# An antibody Fv against a Bacillota sigma-70 region 2 domain

The binder covers a mostly helical surface of an RNA polymerase sigma-70 region 2 domain-containing protein from Bacillota. Aromatic and aliphatic side chains lie there alongside lysine and arginine, with a short glutamine-bearing loop at one edge. All structures and binding effects described here are computed, and none comes from an experiment.

Target sequence: MRKSELLEQLYTQYRYLMYHIAYGILQDHSLAEDAVHAAFLKLAKNNYQISEINCNKTKVFMVIVIRSTALDLYNHNNKFKDVSSLEEQIVEAADDNPTPLELIC

Starting Fv: VH: QVQLVQSGAEVKKPGSSVKVSCKASGGIFRNYVISWVRQAPGQGLEWMGRIIPIRGTTNYAQKFQGRVTITADESTSTAYMELSSLRSEDTAVYYCASLDIFTGPGSGAFDIWGQGTMVTVSS VL: DIQMTQSPSSLSASVGDRVTITCRASQGIYDLLAWYQQKPGKAPKLLIYDNTILHTGVPSRFSGSGSGTDFTFTISSLQPEDIATYYCQQSDPDSSTFGGGTKVEIK

This is the structural model for those sequences.
């Protein structure tokens, strides 16, 4: 499958779930939309191996990606009000680079 | 390990108010969604509302709008639920439940629960 | 508020049986659905979130399926420790609703 086809199918399958997860973090519809698009930009820039769209491992991966992306936007949009304390308080999440090939269908 | 510890059981008269506390330990309190869920004896679970301390925002179920107030104190890592104008139908176990908004399961599923607080409303 | 209709209200089955519980939403809720187990005198325990994802430490005999408004919770082989009441939850981050519960007993 071409990468562009993969991303289109992932978007079609997961965009609503991802939107609602991002909204739960960001509490702003426009920022939640930005988070979904930014998540897909990260996927486009990285070499992830996904063989099945509709499988739980892929779903869990998409959830991890959108949560990490929404966190990044949250920190950026918060204008560093409590950045040092917030950064220390946030449990480390996988960023846009790790690809555990056997964990993604 | 994250834990939620609630205040003790209460017996109240109709028309009064009750304020139940929920103290978090072992985690980052401001990152939580703290929800309140009650269960009348022999009955199902009923979501009452939630607070997100990092945003300072609340939302309540329509049934409880106007009677419930949910607050949080970040300095003590404690959330509170106050229910006013109590009636006998408010007799229930009141749970606080939470997830970490950044690392928790899904967007609104509660993986950590308090032990529950029995509130009995009797004449 | 979204209504969640859960059925059956109770059931009785033998050890090893496949158990199925259904939950219907009054409108589309996407995959924002969770399943909980509650034993007498205890707080609920999260089993499944986002419709199909097992929470950490939950046995693989538990599963969730469905979409849109119609959701199914399955225990593939009922065990004695599975005696409990099960609840579905519409888990929208702004507002949530629980189903009425299903009491599962062993014959």
């Amino acid at each position: 499958m071409r990468k562009s086809e993969l991303l289109e199918q992932l978007y079609t399958q997961y965009r609503y779930l991802m939107y609602h997860i991002a909204y739960g973090i960001l509490q702003d519809h426009s920022l939640a939309e930005d988070a979904v698009h930014a998540a897909f930009l990260k996927l486009a820039k990285n070499n992830y191996q996904i063989s099945e769209i509709n499988c739980n491992k892929t779903k869990v991966f998409m959830v991890i990606v959108i949560r990490s992306t929404a966190l990044d936007l949250y920190n950026h949009n918060n204008k560093f009000k409590d950045v040092s304390s917030l950064e220390e308080q946030i449990v480390e999440a996988a960023d846009d680079n790790p690809t555990p090939l056997e964990l993604i269908c | 390990q994250v834990q939620l510890v609630q205040s003790g059981a209460e017996v109240k008269k109709p028309g009064s108010s009750v304020k139940v506390s929920c103290k978090a330990s072992g985690g980052i309190f401001r990152n939580y969604v703290i929800s309140w869920v009650r269960q009348a004896p022999g009955q199902g679970l009923e979501w009452m509302g939630r607070i997100i301390p990092i945003r300072g925002t609340t939302n309540y179920a329509q049934k409880f709008q106007g009677r419930v107030t949910i607050t949080a104190d970040e300095s003590t890592s404690t959330a509170y639920m106050e229910l006013s104008s109590l009636r006998s139908e408010d007799t229930a176990v009141y749970y606080c439940a939470s997830l970490d908004i950044f690392t928790g399961p899904g967007s609104g599923a509660f993986d950590i629960w308090g032990q529950g607080t029995m509130v009995t409303v009797s004449s | 508020d979204i209504q969640m209709t859960q059925s059956p209200s109770s059931l009785s089955a033998s050890v090893g049986d496949r158990v199925t519980i259904t939950c219907r939403a009054s409108q589309g809720i996407y995959d924002l659905l969770a399943w909980y187990q509650q034993k007498p005198g205890k707080a609920p325990k999260l089993l499944i979130y986002d419709n199909t994802i097992l929470h950490t430490g939950v046995p693989s005999r538990f599963s969730g399926s469905g979409s849109g408004t119609d959701f199914t919770f399955t225990i593939s082989s009922l065990q004695p420790e599975d005696i409990a009441t099960y609840y579905c939850q519409q888990s929208d981050p702004d507002s949530s609703t629980f189903g009425g519960g299903t009491k599962v007993e062993i014959k």

Binder residues carry HC (heavy chain) or LC (light chain), and unprefixed residues belong to the target. Numbering runs sequentially along each chain and follows no antibody scheme. Each mutant is built on the baseline, the best design so far, and compared with it.

## The CDR loops and target R67

The HC N31Y, HC D100Y mutant is predicted to bind less tightly than the baseline, here the starting Fv. In CDR-H1, HC N31 only grazes Q89 and I90, whereas the tyrosine rests against Y74 and hydrogen-bonds to D82. In CDR-H3, HC D100 lies at the fringe of R67, and its replacement finds no lasting partner. The pose moves, costing HC F102 its contact with I25 and HC G106 its backbone bond to R67. Those losses may outweigh the gains.

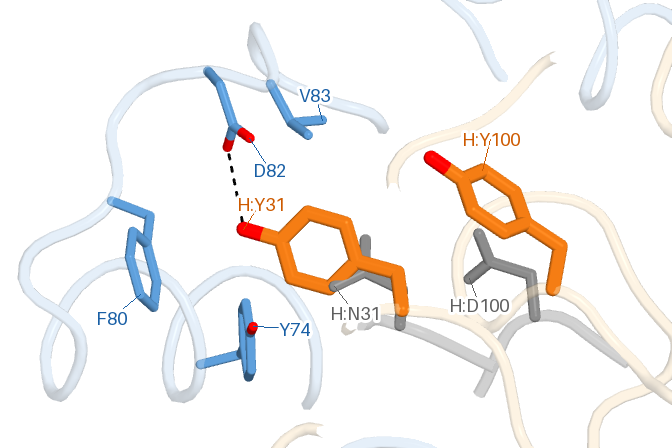
HC N31Y and HC D100Y near Y74 and D82, with the old binder laid onto the new pose, old side chains gray, new ones orange and target residues blue. Here and below, any dashes link polar atoms that lie close in one sampled model; the text goes by what most predictions agree on, which may be fewer bonds.

For HC G106F with LC L32F and LC P93F, predicted affinity improves. HC 106, in CDR-H3, trades a backbone bond to R67 for a ring lying against L17, I21, V63 and K59. In CDR-L1, LC F32 keeps the leucine's contact with H20 and adds L17. In CDR-L3, LC F93 keeps the proline's contact with G24 and adds H20. LC D50 also gains a salt bridge to K59. Covering more nonpolar helix surface plausibly helps, though the credit is shared. All three swaps enter the baseline.

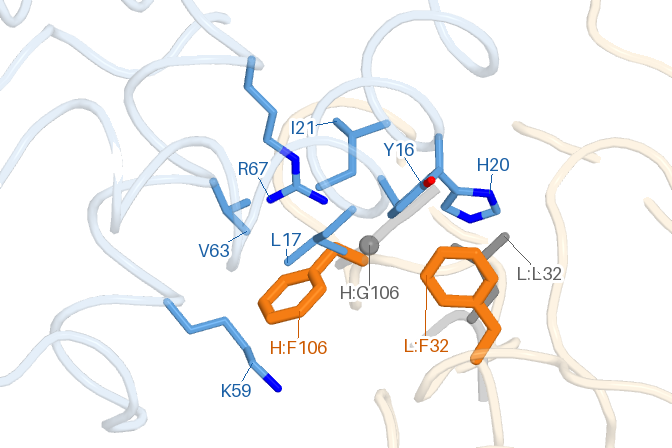
HC G106F and LC L32F beside L17, H20, I21, K59 and V63.

With HC T103I and HC G104T, the modelled interaction is strongly disfavoured. The isoleucine reaches Q89 and bonds to R67 through its backbone, where HC T103 only brushes R67 and A93. HC 104 keeps its own backbone bond to R67. However, HC F102 leaves I90, and HC F106 leaves I21 and K59. Branched side chains at these positions may distort the CDR-H3 tip and unseat the neighbouring rings.

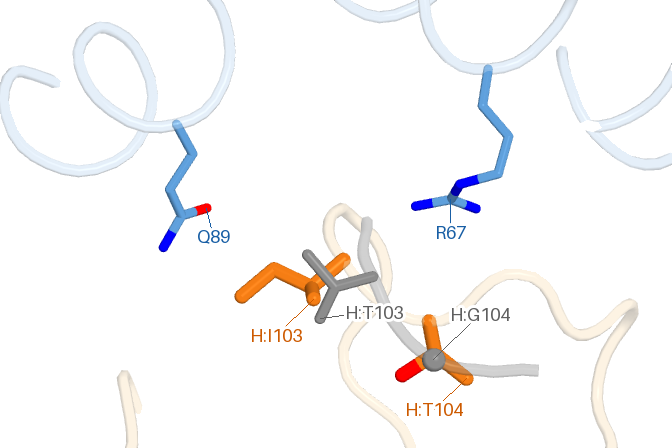
HC T103I and HC G104T near R67 and Q89, with the old binder laid onto the new pose.

## The edge at target Q27 and Y74

The call for HC R55E with HC F102Y is that predicted binding is sharply down. In the baseline, HC R55 of CDR-H2 hydrogen-bonds to the L26 backbone and leans on Q27, while HC F102 nestles among I25, L71 and I90. Glutamate reverses the charge and cannot donate that bond, and tyrosine brings a hydroxyl to a greasy site. The mutant cannot be placed reliably, so these explanations remain guesses.

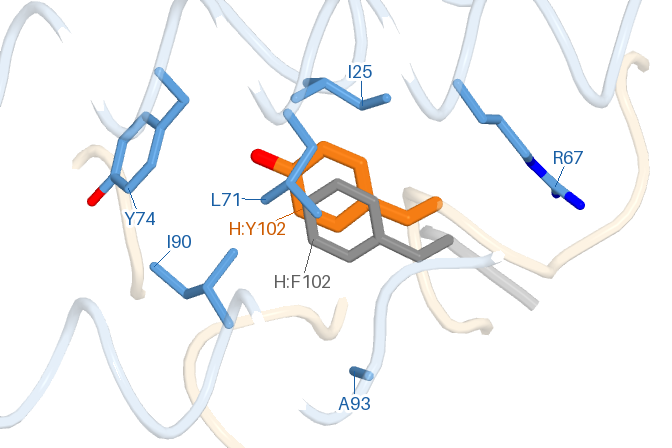
HC F102Y near I25, R67, L71 and I90, with the mutant laid onto the baseline pose.

The HC I54V, LC D94Y mutant is expected to bind about as tightly as the baseline. Shortening HC 54 in CDR-H2 thins its contact with Y74. LC D94, in CDR-L3, only skims Y23 and Q27, and the tyrosine makes no stable contact. LC F93 moves from G24 to Y19 and Y23, so small gains and losses may cancel. Neither swap is kept.

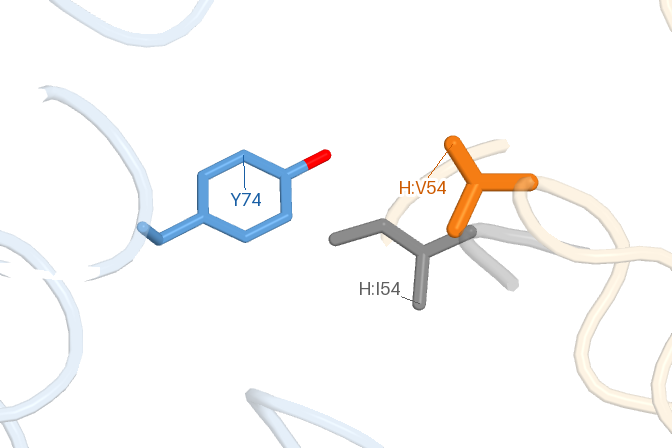
HC I54V beside Y74, with the old binder laid onto the new pose.

For HC R55Y with LC D92E, predicted affinity declines steeply. The swaps replace the arginine bonded to the L26 backbone and lengthen a CDR-L3 aspartate that sits against H20. No dependable pose emerges, so the new contacts are unknown. Both replacements of HC R55 end this way, suggesting that its long, flexible hydrogen-bond donor matters, although neither is tested alone.

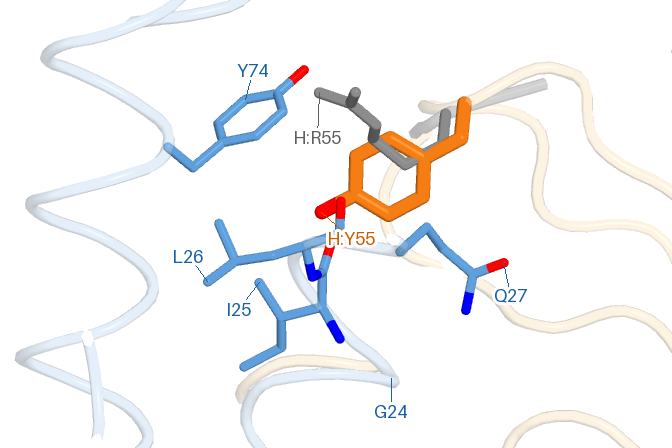
HC R55Y near L26, Q27 and Y74, with the mutant laid onto the baseline pose.

## The face around target L17, H20 and K59

With HC F106I and HC S107N, the computed interaction is disfavoured. Isoleucine still meets I21 and V63 but misses L17 and K59, which the phenyl ring reaches. The asparagine, like the serine before it, stays at the margin of L17 and H20. LC D92 and LC F93 also lose H20. The smaller side chain at HC 106 probably leaves this patch underfilled.

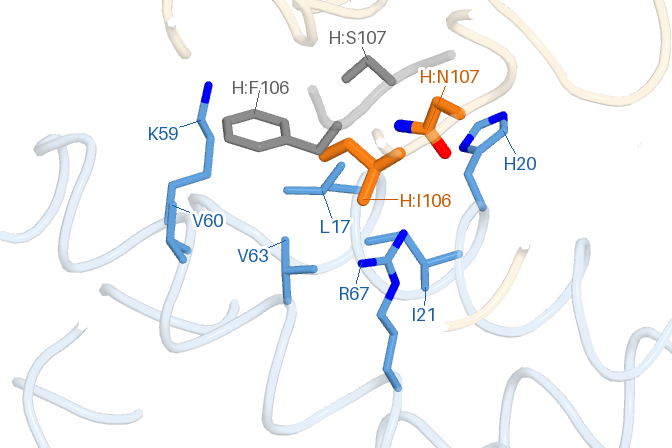
HC F106I and HC S107N among L17, H20, I21, K59 and V63.

For HC I54Y with LC F32H, the prediction is that binding drops a long way. HC I54 ordinarily rests on Y74, and LC F32 spans L17 and H20. Tyrosine may be too bulky for the first site, or histidine too polar for the second. The model settles on no trustworthy arrangement that could tell these apart.

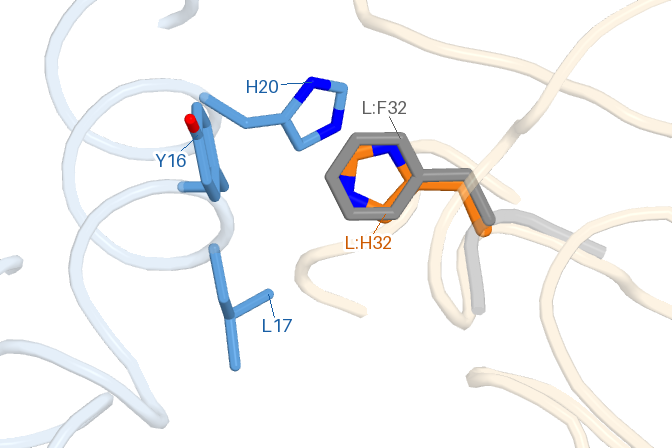
LC F32H near Y16, L17 and H20, with the mutant laid onto the baseline pose.

The HC F102L, LC F32L mutant is predicted to hold the target less tightly than the baseline. HC L102 keeps L71 and the backbone bond to R67, and picks up Q89, but gives up I25 and I90. LC L32 retains H20 and loses L17. Both sites stay hydrophobic, which suggests that the breadth of a ring counts as well.

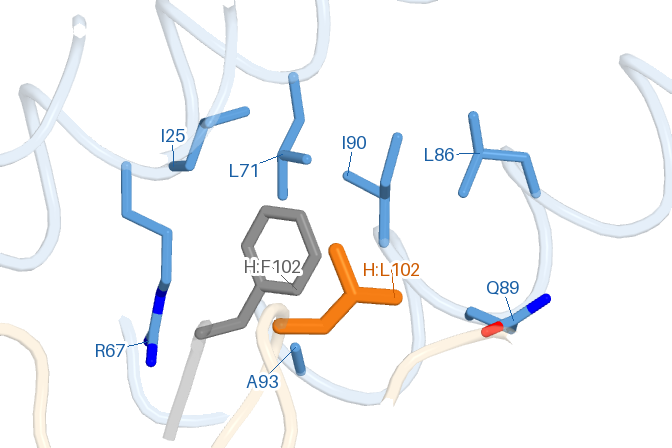
HC F102L among I25, R67, L71, Q89 and I90.

For HC T103L with LC F32N and LC F93S, computed affinity falls far below the baseline. HC T103 has little contact to lose, but the two light-chain rings cover L17, H20 and G24. Small polar replacements would probably uncover that surface. The mutant's position on the target is too uncertain to confirm this.

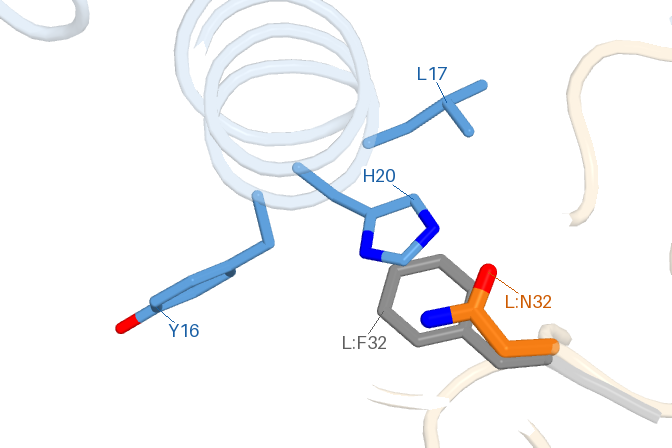
LC F32N near Y16, L17 and H20, with the mutant laid onto the baseline pose.

With HC F106Y and LC F93Y, the interaction is predicted to weaken. HC Y106 still meets L17, I21, K59 and V63, and LC Y93 still meets H20 and G24. The contacts therefore do not explain the result. One possibility is the cost of burying a hydroxyl without a hydrogen-bond partner.

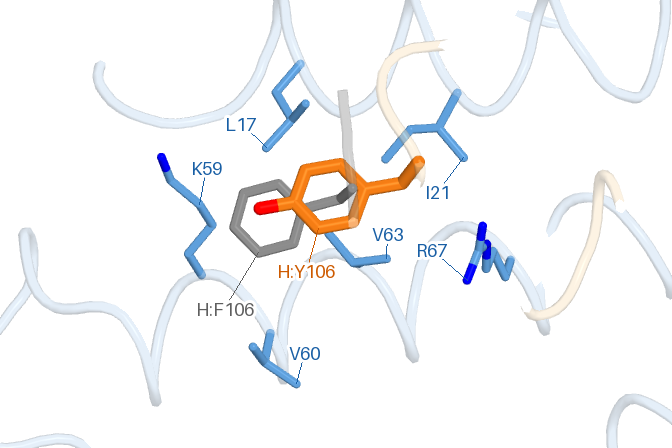
HC F106Y among L17, I21, K59 and V63.

The call for LC T52P with LC D92N is that modelled binding is down. In CDR-L2, LC T52 lightly contacts N56 and K59, and proline grazes only N56. LC N92 sits against H20 as the aspartate does. HC F106 gains V60, but LC D50 loses its salt bridge to K59, perhaps because the nearby proline constrains the loop.

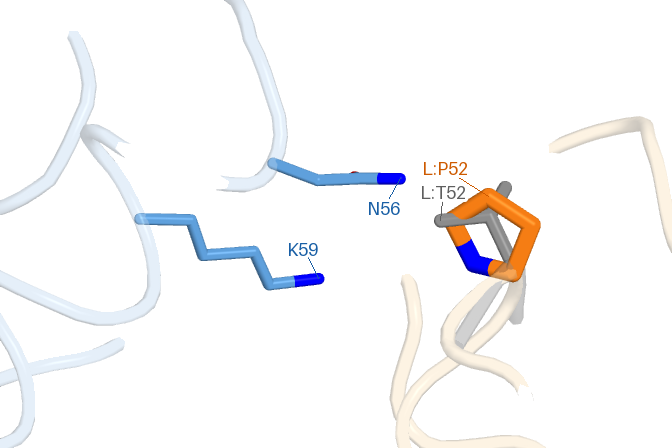
LC T52P beside N56 and K59.

## The stretch from target H20 to Q27 and its neighbours

The HC I54L, HC S107Y mutant is predicted to bind more tightly than the baseline. Leucine maintains the contact with Y74. HC Y107 lies against H20 and I21, where serine only skirts L17 and H20. HC R55 gains Y74, and HC P105 gains a backbone bond to R67. These additions appear to outweigh the losses, which include the LC D31 salt bridge to K59 and the HC F106 contact with I21. Both swaps are carried forward.

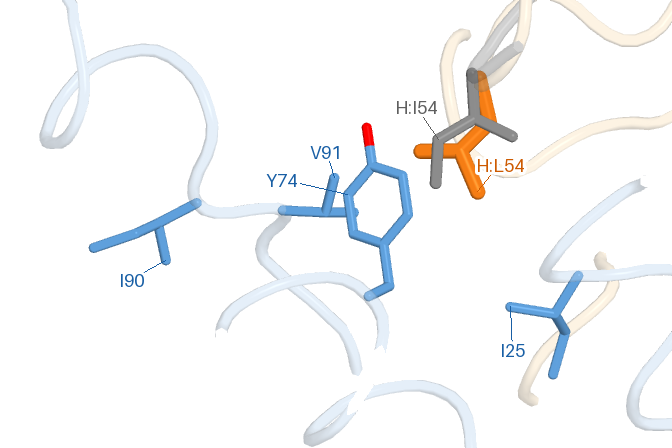
HC I54L near I25, Y74 and I90.

For HC I101L with HC G108F, both in CDR-H3, expected affinity rises above the new baseline. HC L101 preserves the isoleucine's contact with I25 and its backbone bond to R67. HC G108 has no regular partner, whereas phenylalanine covers G24, where the absence of a side chain plausibly leaves room for a ring. HC T57 gains Q27, LC Y30 gains H20, and I21 passes from HC Y107 back to HC F106. The pair joins the baseline, with neither swap tested separately.

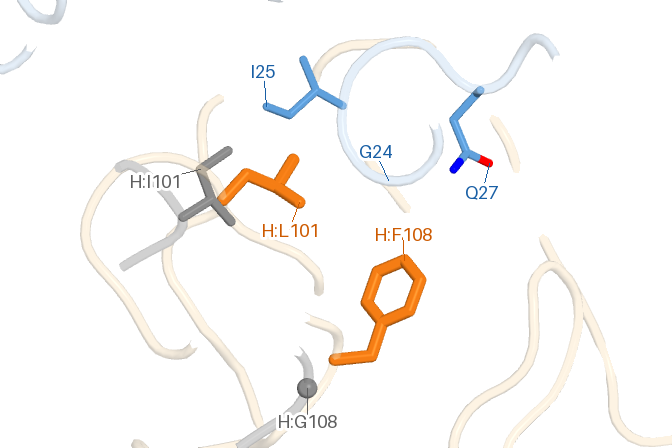
HC I101L and HC G108F near G24, I25 and Q27.

With HC I52N and LC N51A, the predicted interaction is heavily disfavoured. In CDR-H2, the asparagine keeps the isoleucine's contact with Q27 and adds a hydrogen bond to the G24 backbone. LC 51, in CDR-L2, has no consistent target contact in either form. Nothing in these contacts accounts for so large a drop. Burying a polar amide or disturbing CDR-L2 could contribute.

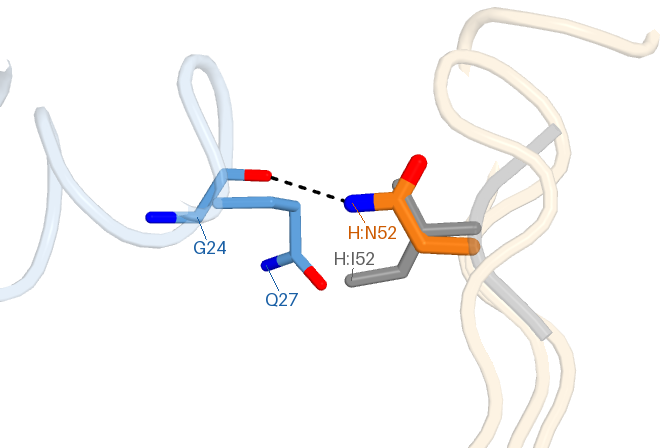
HC I52N beside G24 and Q27.

For HC R50S with HC F102Y, computed binding is well down, by a large margin. HC R50, in CDR-H2, just reaches Q27, and serine falls short. HC Y102 retains I25, L71 and the backbone bond to R67. The visible losses lie elsewhere: the HC L54 backbone bond to Y74, LC Y30 on H20, and LC F93 on H29. The arginine may support the loops, or the hydroxyl may fit poorly, as suspected for the earlier HC F102Y mutant.

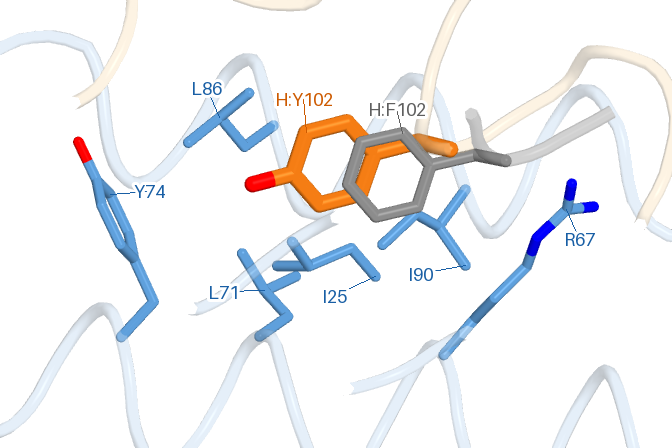
HC F102Y among I25, R67, L71 and Y74.

The HC Y107K, LC Y30W mutant is predicted to bind much less tightly than the baseline. Lysine loses the tyrosine's contact with H20 and finds no substitute. In CDR-L1, tryptophan keeps Y16 but also lets go of H20. The pose changes, separating HC R55 from L26, HC L101 from I25 and HC F102 from L71. The rings around H20 may help hold the whole Fv in register.

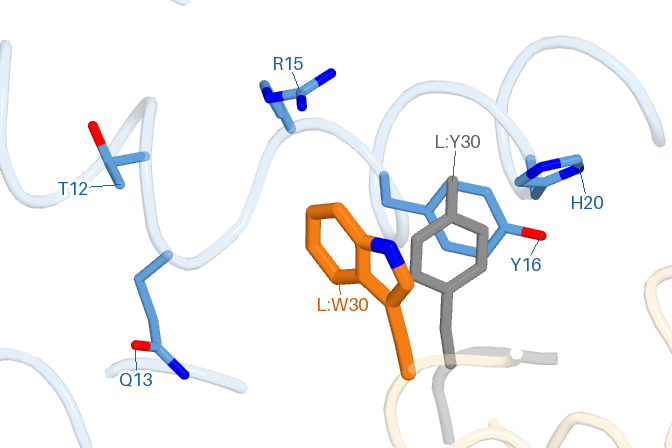
LC Y30W near Q13, Y16 and H20.

## The whole interface

The best design carries HC I54L, HC I101L, HC G106F, HC S107Y, HC G108F, LC L32F and LC P93F. Its predicted binding is far better than that of the starting Fv, and its interface is modelled with confidence.

Final Fv: VH: QVQLVQSGAEVKKPGSSVKVSCKASGGIFRNYVISWVRQAPGQGLEWMGRIIPLRGTTNYAQKFQGRVTITADESTSTAYMELSSLRSEDTAVYYCASLDLFTGPFYFAFDIWGQGTMVTVSS VL: DIQMTQSPSSLSASVGDRVTITCRASQGIYDFLAWYQQKPGKAPKLLIYDNTILHTGVPSRFSGSGSGTDFTFTISSLQPEDIATYYCQQSDFDSSTFGGGTKVEIK

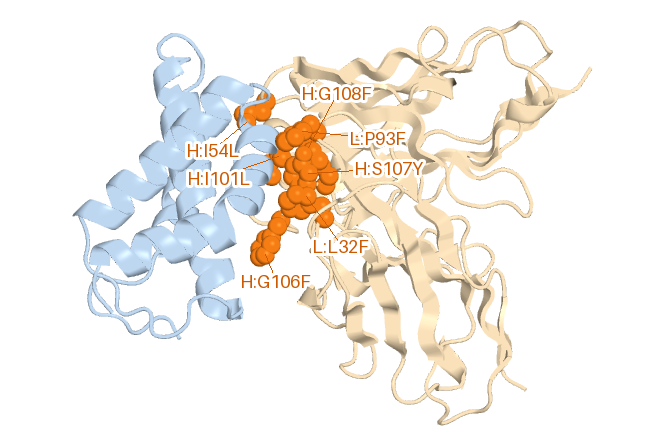
The final complex, with the target pale blue, the binder pale orange and side chains that differ from the start shown as orange spheres.

Every mutant combines swaps, so preferences at single positions are inferences. The predictions favor broad aromatic cover of the target's helices. That means phenylalanine at HC 106 against I21, K59 and V63, at HC 102 against I25 and L71, and at HC 108 over G24. Around H20, they favor tyrosine at LC 30 and HC 107, and phenylalanine at LC 32 and LC 93.

The favored design also keeps its polar anchors. The CDR-H3 backbone bonds to R67, HC R55 to the L26 backbone and HC T57 to Q27, while LC D50 pairs with K59. Aliphatic side chains at HC 52, HC 54 and HC 101 cover Q27, Y74 and I25, respectively.

The predictions argue against shrinking the rings, making them polar, or adding hydroxyls at HC 102, HC 106 and LC 93. They also discourage replacing HC R50 or HC R55, crowding HC 103 and HC 104, and placing proline at LC 52. An extra hydrogen bond alone is a poor guide, since the favored mutants are those that extend nonpolar cover while keeping the pose.